Student: The target is small ribosomal subunit protein bS6 from Thermosipho: MRIYETMFIIKPDIAEEEREKIAQGVVDYLKEKLGAHVDNVDRWGIRKTAYPLKKYNEADYTIVYFRGEGLDITVLESYFRVRPEFLRWQTFRRIDLEKKEKKQSRKEEGSENSEKVEE

The starting nanobody, numbered sequentially along its chain, is: QGQLVESGGGLVQPGGSLRLSCADAGDPLSFYTTAWYRQAPGKERELVARITTGGTTDYADFVKGRFTISRDNAKSTLYLQMNSLKPEDTAMYYCARQRGPVSTPEVDYWGQGTRVTVSA

Computed backbone of the complex, before any changes:
């Protein structure tokens, strides 16, 4: 199971209610088109940018954590690229989180090992 | 500008049941991983139950089988159904919204809490 994080930035001059719909659209696309399981959505809201992005000194930031096997991340990149509401986006595989969860799961299985009985 | 408001706490006898509710007056809870925590006198806050954006649930070892976390996205409300209550369940119960990945959660903000007292 691979774990991913995607950050995307929405134009700040879009109304807040519409920015929420845009963020929901990304979540829906991840679920429906990529087949991802969405773990969490961090809506940071309007933040100042470290550098001006086109004519904007601030933008609406969102981070989505998701997971799956065989996910085609290029499909997600193309989703962002063709939609003008997104100023920037970046997707990472979070191998550190994959390792952390594997370690956590082995501890939990170890505590249950004496309860596995056939029949 | 989220604000979490818990309700449903009270005094109950051992073996009894309570249903806790948590509402967010601001953002939809359906975006966030949300959780119930509790704090008994003299102890640190501890996770009771968690539900992710995708609906995956996780429970502390001490409450599995007795408590059920659920979320009603239409009402933006988080629930904790507590059955077979024991005196050791006595604590303040807090709703929390989390940021970050589920394996390294950070609480974004807490509700004010609702008191559960289990006493004969």

Tutor: All structures and binding effects here are predictions from modelled interfaces, not measurements.

Student: With the starting binder as the reference, what do Asp27Tyr and Phe31Tyr do in CDR1?

Tutor: They are predicted to impair binding greatly. Binder Asp27 has no stable contact, while Phe31 rests against target Ala23, Gln24, Val41 and Arg43. A hydroxyl may suit that partly nonpolar patch poorly, but the mutant cannot be placed reliably, and neither mutation can be singled out.

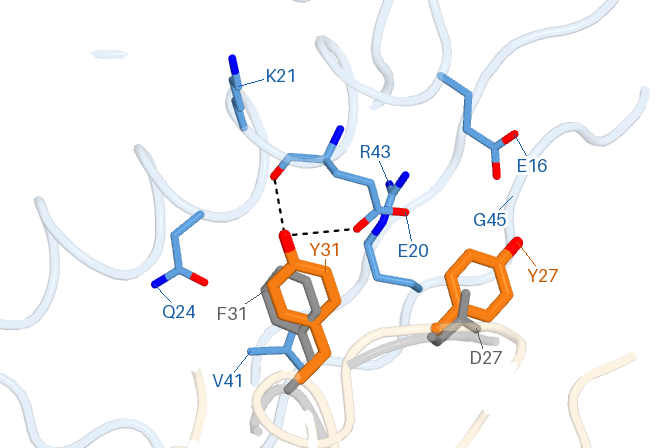
Phe31Tyr and Asp27Tyr near target Glu20, Gln24 and Val41, with old side chains gray, new ones orange and target residues blue. Only one of the repeated predictions is pictured each time, with dashes for its possible hydrogen bonds; a bond that most other predictions lack is treated as absent in the text.

Student: What about Pro28Leu in CDR1 with Val102Phe in CDR3?

Tutor: Predicted binding is much weaker. In the reference, Pro28 has no consistent partner and Val102 lies against target Asp39. The mutant's placement is too uncertain for contacts to explain the loss.

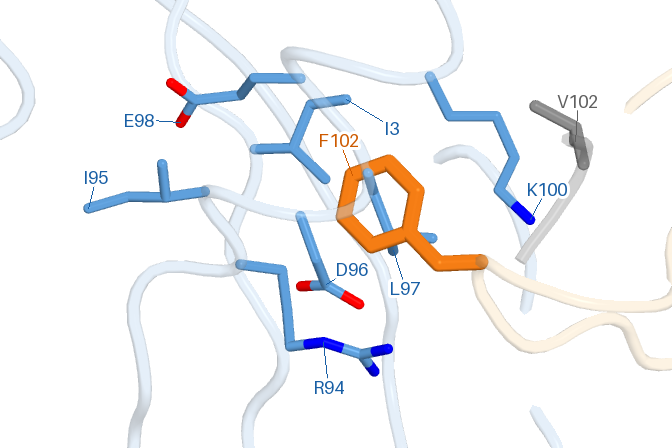
Val102Phe overlaid on the reference pose, near target Leu97 and Lys100.

Student: And Asp27Asn with Phe31Leu?

Tutor: This mutant is predicted to bind far more tightly and becomes the reference. Asn27, like the aspartate, finds no lasting partner. Leu31 keeps target Gln24 and Val41 and trades Ala23 and Arg43 for Val27, while binder Tyr32 gains a hydrogen bond to target Glu20. Leucine may fit better between helix and strand, or removing a negative charge near Glu20 may help.

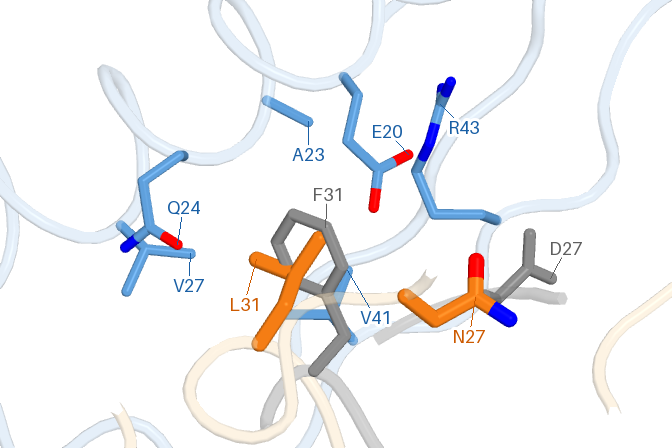
Phe31Leu and Asp27Asn with target Glu20, Gln24, Val27 and Val41.

Student: How does Gly54Tyr in CDR2 fare with Gly100Asn in CDR3?

Tutor: The pair is computed to be highly unfavorable, leaving no dependable pose. Both glycines make backbone hydrogen bonds in the reference, Gly54 to target Val38 and Gly100 to target Asn40 and Asp42. Such a close approach may leave little room for side chains.

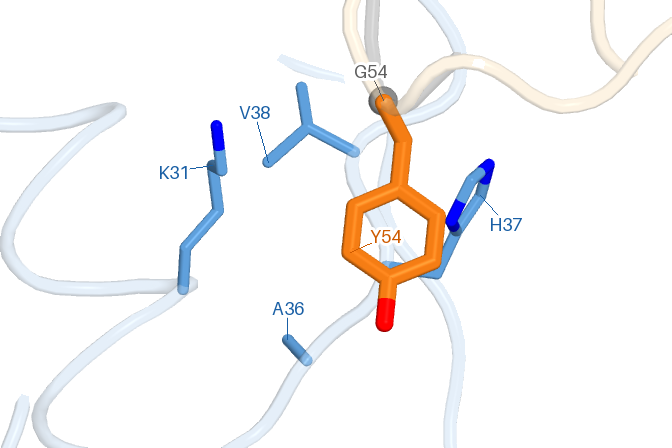
Gly54Tyr overlaid on the reference pose, near target Lys31, His37 and Val38.

Student: What happens with Leu31Met and Tyr32Leu in CDR1?

Tutor: Predicted binding is far weaker. Met31 still reaches target Gln24 and Val41, but Leu32 only grazes Val41, losing tyrosine's hydrogen bond to Glu20 and its packing against Arg43. Binder Ser103 also loses target Glu101 and Gln104. The missing tyrosine is a plausible cause, though methionine may contribute.

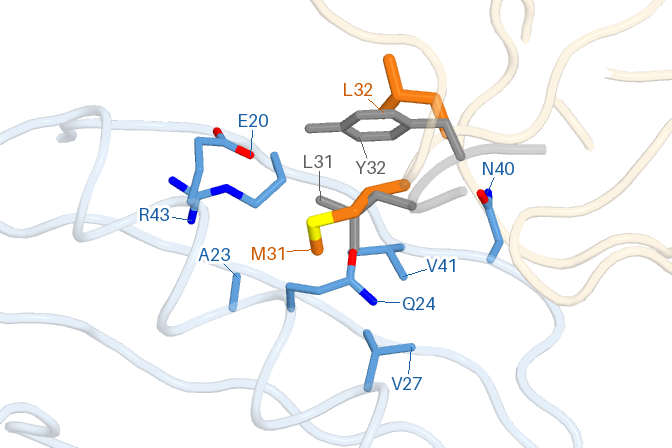
Leu31Met and Tyr32Leu with target Glu20, Gln24, Val41 and Arg43.

Student: And Tyr32Thr, paired with Thr104Glu in CDR3?

Tutor: They are predicted to impair binding. The short Thr32 gives up target Glu20 and Arg43 and merely brushes Asn40 and Val41. Glu104 adds a salt bridge to threonine's partner, target Lys100, but sits near the like-charged Asp96. Any gain from that bridge seems outweighed.

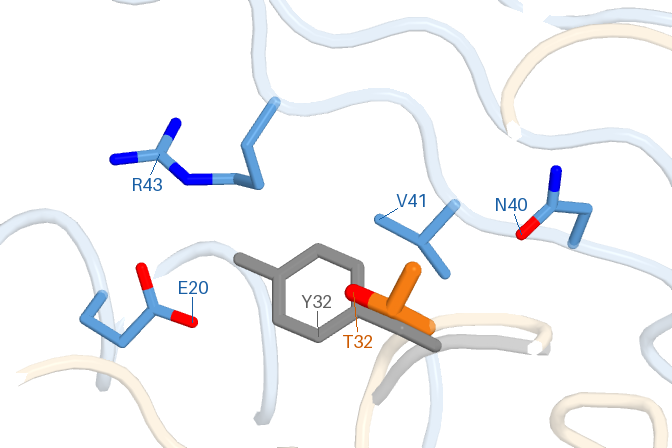
Tyr32Thr with target Glu20, Asn40, Val41 and Arg43.

Student: What does Pro28Arg do alone?

Tutor: It is predicted to improve binding and is carried forward. In the current reference, Pro28 touches target Glu20. Arg28 keeps that contact, adds a backbone hydrogen bond to it and lies against target Lys21, despite their like charges. Proline lacks a backbone NH, so supplying one may help, as may a positive charge near the glutamate.

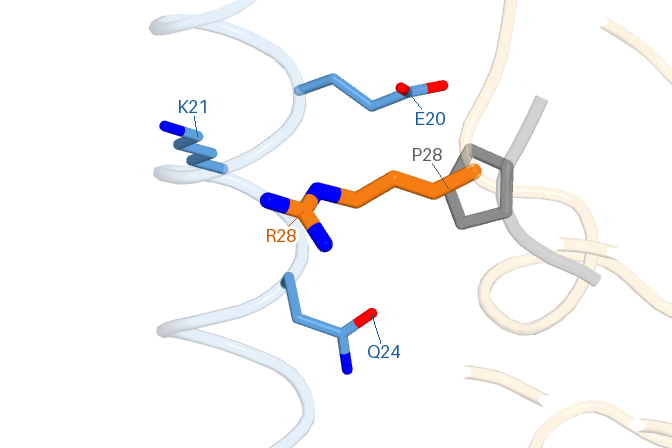
Pro28Arg with target Glu20, Lys21 and Gln24.

Student: How about Asn27His with Thr52Arg in CDR2?

Tutor: Predicted binding is stronger, and both mutations join the reference. Asn27 hardly reaches target Glu20, whereas His27 hydrogen-bonds to it. Arg52 retains threonine's packing against target Asp39 and adds a salt bridge, although target Arg67 is close. Each engages an acidic residue, so either could account for the gain.

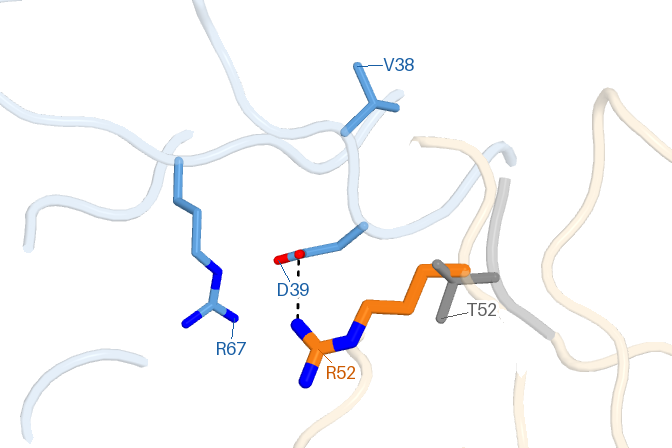
Thr52Arg with target Val38, Asp39 and Arg67.

Student: What follows from Arg28Gly with Pro101Tyr in CDR3?

Tutor: The mutant is predicted to bind much more weakly. Gly28 loses target Glu20, and Tyr101 meets target Trp44 instead of proline's partners, Tyr65 and Leu97. The binder shifts, and its Thr33 and Gln98 lose contacts with target Asn40. Both substitutions could alter loop shape.

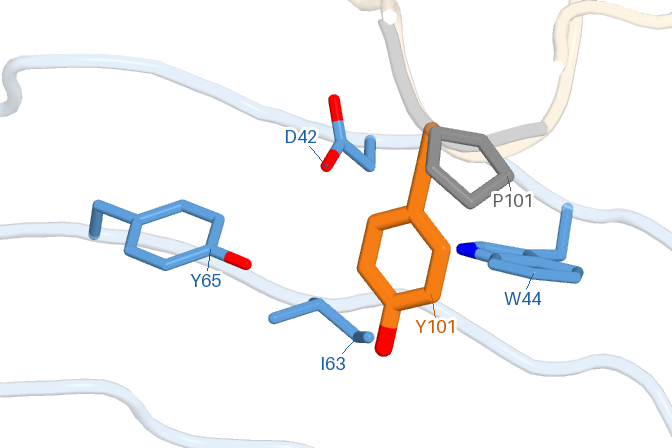
Pro101Tyr near target Trp44 and Tyr65, with the reference binder overlaid on the mutant pose.

Student: And Val102Phe by itself?

Tutor: It is computed to be strongly unfavorable. Phenylalanine lies against target Asp39 just as valine does, so the contacts do not explain this, though the ring may be too bulky. This mutation could also account for the earlier result with Pro28Leu.

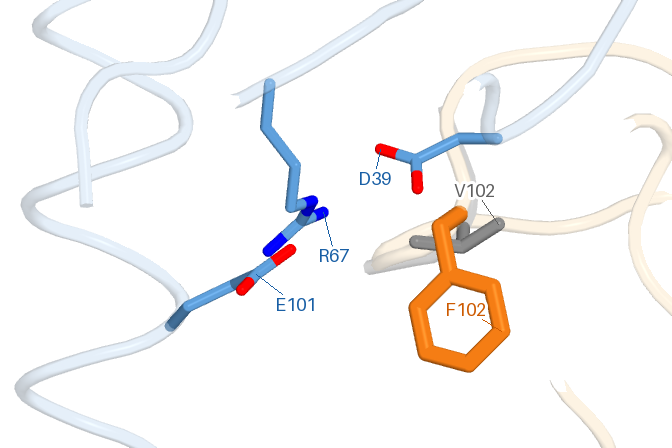
Val102Phe with target Asp39, Arg67 and Glu101.

Student: What if His27Asp accompanies Val102Phe?

Tutor: Predicted binding is again far weaker than the reference's. The binder adopts a different pose, with Asp27 lacking histidine's hydrogen bond to target Glu20, and Phe102 leaving target Asp39 to skim Asp42. Since Val102Phe is costly alone, aspartate's share is unclear.

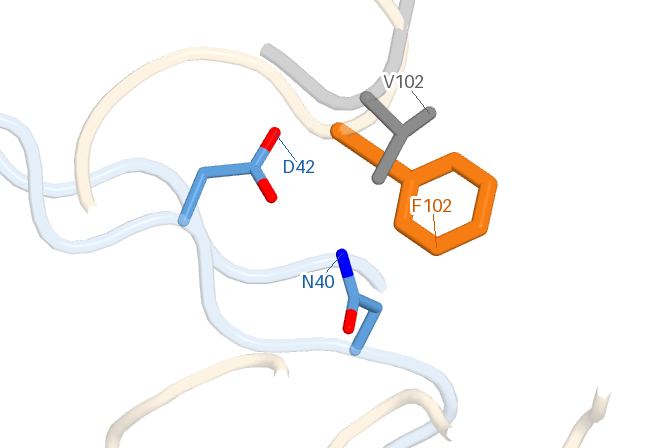
Val102Phe near target Asn40 and Asp42, with the reference binder overlaid on the mutant pose.

Student: How do Tyr32Phe and Gly100Ser compare with the reference?

Tutor: They are predicted to impair binding severely, and no trustworthy pose emerges. Phenylalanine lacks the hydroxyl that tyrosine can offer target Glu20, while serine may crowd the backbone's approach to target Asn40 and Asp42. Either small change could matter.

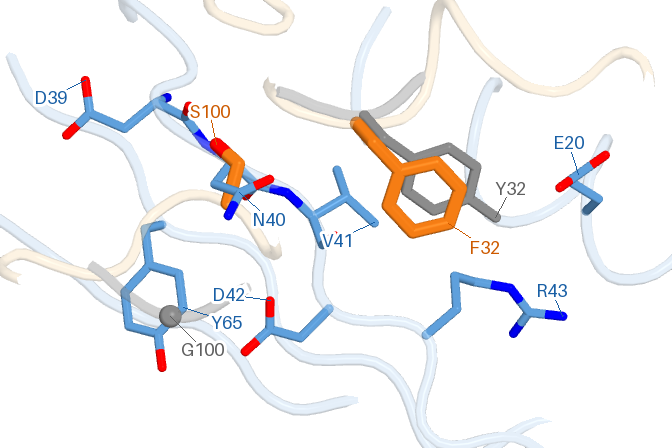
Tyr32Phe and Gly100Ser overlaid on the reference pose, near target Glu20, Asn40, Asp42 and Arg43.

Student: What about Val102Lys?

Tutor: This mutant is predicted to bind more weakly. Lys102 still touches target Asp39 but lies near the positive Arg67, and binder Arg52 loses its salt bridge to Asp39. New framework hydrogen bonds to target Glu115 and Val117 apparently do not compensate. Together with phenylalanine, this suggests a site suited to a compact side chain.

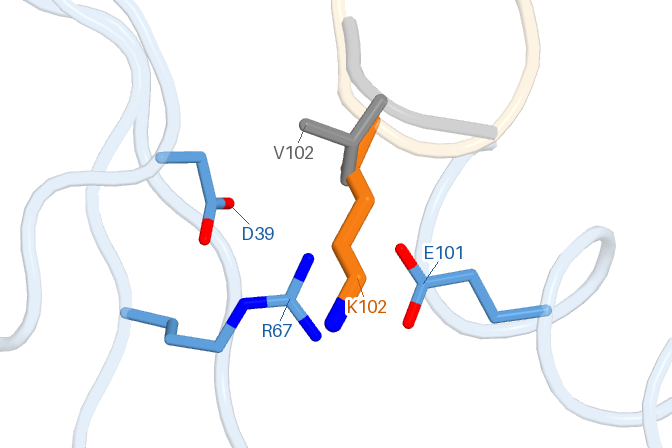
Val102Lys with target Asp39, Arg67 and Glu101.

Student: And Leu31Ser with Ser103Asn in CDR3?

Tutor: The pair is computed to be very unfavorable. In the reference, Leu31 nestles among target Glu20, Ala23, Gln24 and Val41, while Ser103 touches target Glu101 and makes a backbone hydrogen bond to Gln104. A small, polar serine probably cannot replace leucine's packing, but the mutant has no reliable pose to confirm that.

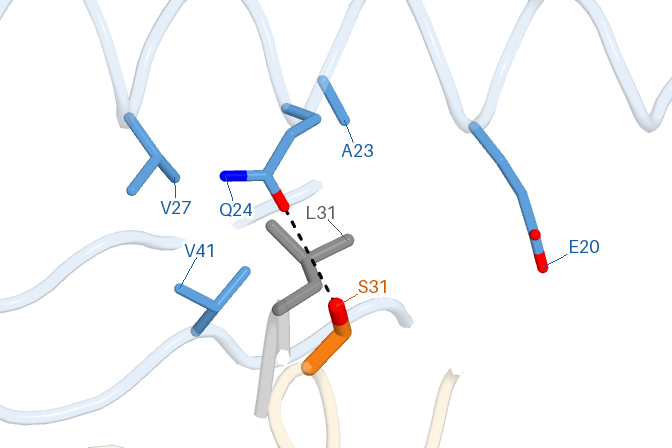
Leu31Ser with target Ala23, Gln24, Val27 and Val41.

Student: What do His27Asp and Arg28Thr do together?

Tutor: Predicted binding is much weaker. Both positions lose their hydrogen bonds to target Glu20, which Thr28 scarcely reaches and Asp27 may repel. The pose moves, and the losses extend to CDR3, including the bond from binder Gly100 to target Asp42.

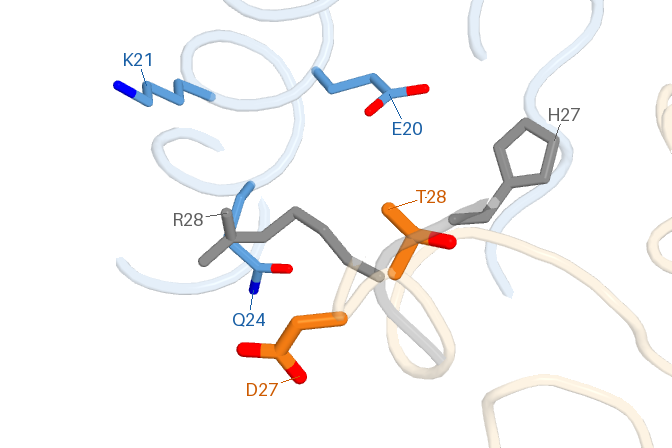
Arg28Thr and His27Asp with target Glu20, Lys21 and Gln24.

Student: How does Thr104Lys fare?

Tutor: Predicted binding is essentially unchanged, so threonine stays. Lys104 keeps the contact with target Lys100 and adds Leu97, but approaches the positive Arg94. Extra packing and repulsion may cancel, or this position may simply matter little.

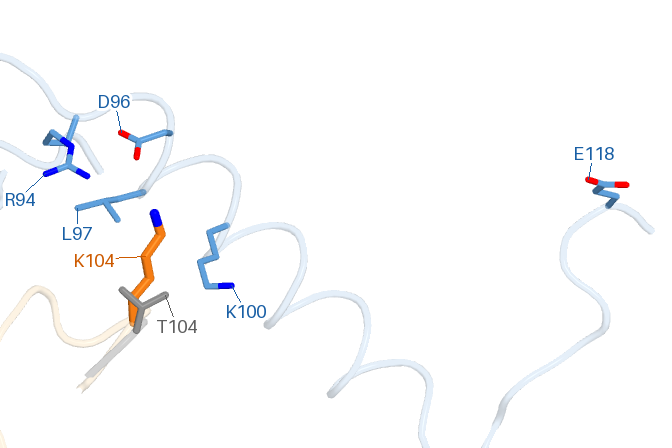
Thr104Lys with target Arg94, Leu97 and Lys100.

Student: And Arg28Lys?

Tutor: It is computed to be about neutral, and the reference keeps arginine. Lys28 forms a salt bridge with target Glu20 in place of the backbone hydrogen bond, while binder Leu31 loses target Ala23. Either long, positive side chain seems to serve.

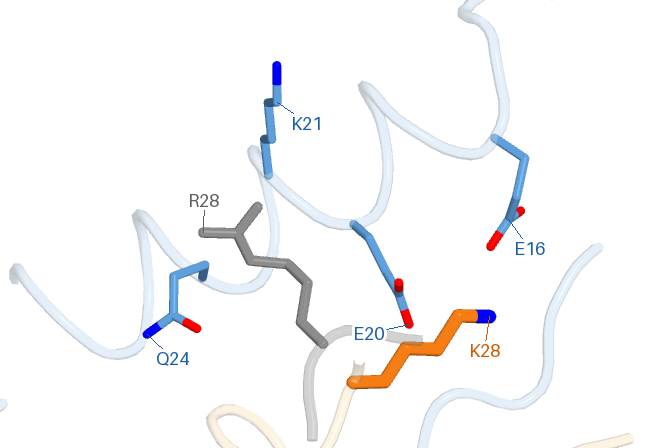
Arg28Lys with target Glu16, Glu20 and Lys21.

Student: What about Tyr32Met with Ser103Arg?

Tutor: They are predicted to impair binding greatly, and the mutant's pose is uncertain. Methionine lacks the ring and hydroxyl that tyrosine presents to target Arg43 and Glu20. Arginine might be too large where serine meets target Glu101 and Gln104, but the two effects cannot be separated.

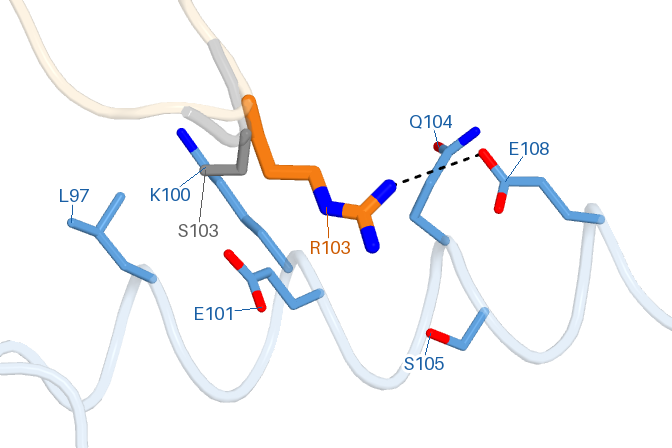
Ser103Arg with target Lys100, Glu101 and Gln104.

Student: Which design is best overall?

Tutor: The one carrying Asp27His, Pro28Arg, Phe31Leu and Thr52Arg relative to the start, with far stronger predicted binding and a confidently modelled interface: QGQLVESGGGLVQPGGSLRLSCADAGHRLSLYTTAWYRQAPGKERELVARIRTGGTTDYADFVKGRFTISRDNAKSTLYLQMNSLKPEDTAMYYCARQRGPVSTPEVDYWGQGTRVTVSA

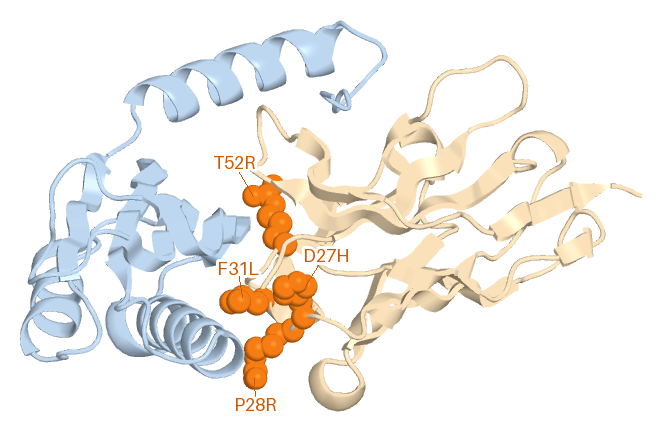
The whole final complex, with the target pale blue, the binder pale orange and side chains that differ from the start as orange spheres.

Student: So what does this target want from a binder?

Tutor: The predictions favor a CDR1 gathered around target Glu20, with hydrogen-bonding His27 and Tyr32 and a long, positive arginine or lysine at 28. Beside them, nonpolar Leu31 fits against target Ala23, Gln24 and Val41. Along the target strand from Val38 to Asp42, they favor binder Arg52 paired with Asp39, and backbone hydrogen bonds from binder Thr33, Gly54, Gln98 and Gly100. CDR3 also keeps Pro101 against target Tyr65 and Leu97, a compact Val102 and a small Ser103, while position 104 accepts threonine or lysine.

They disfavor phenylalanine or lysine at binder position 102. They also argue against aspartate at 27, serine at 31, replacing Tyr32 or Pro101, and enlarging Gly54, Gly100 or Ser103. Only positions 28, 102 and 104 are changed alone, so the other preferences are less certain.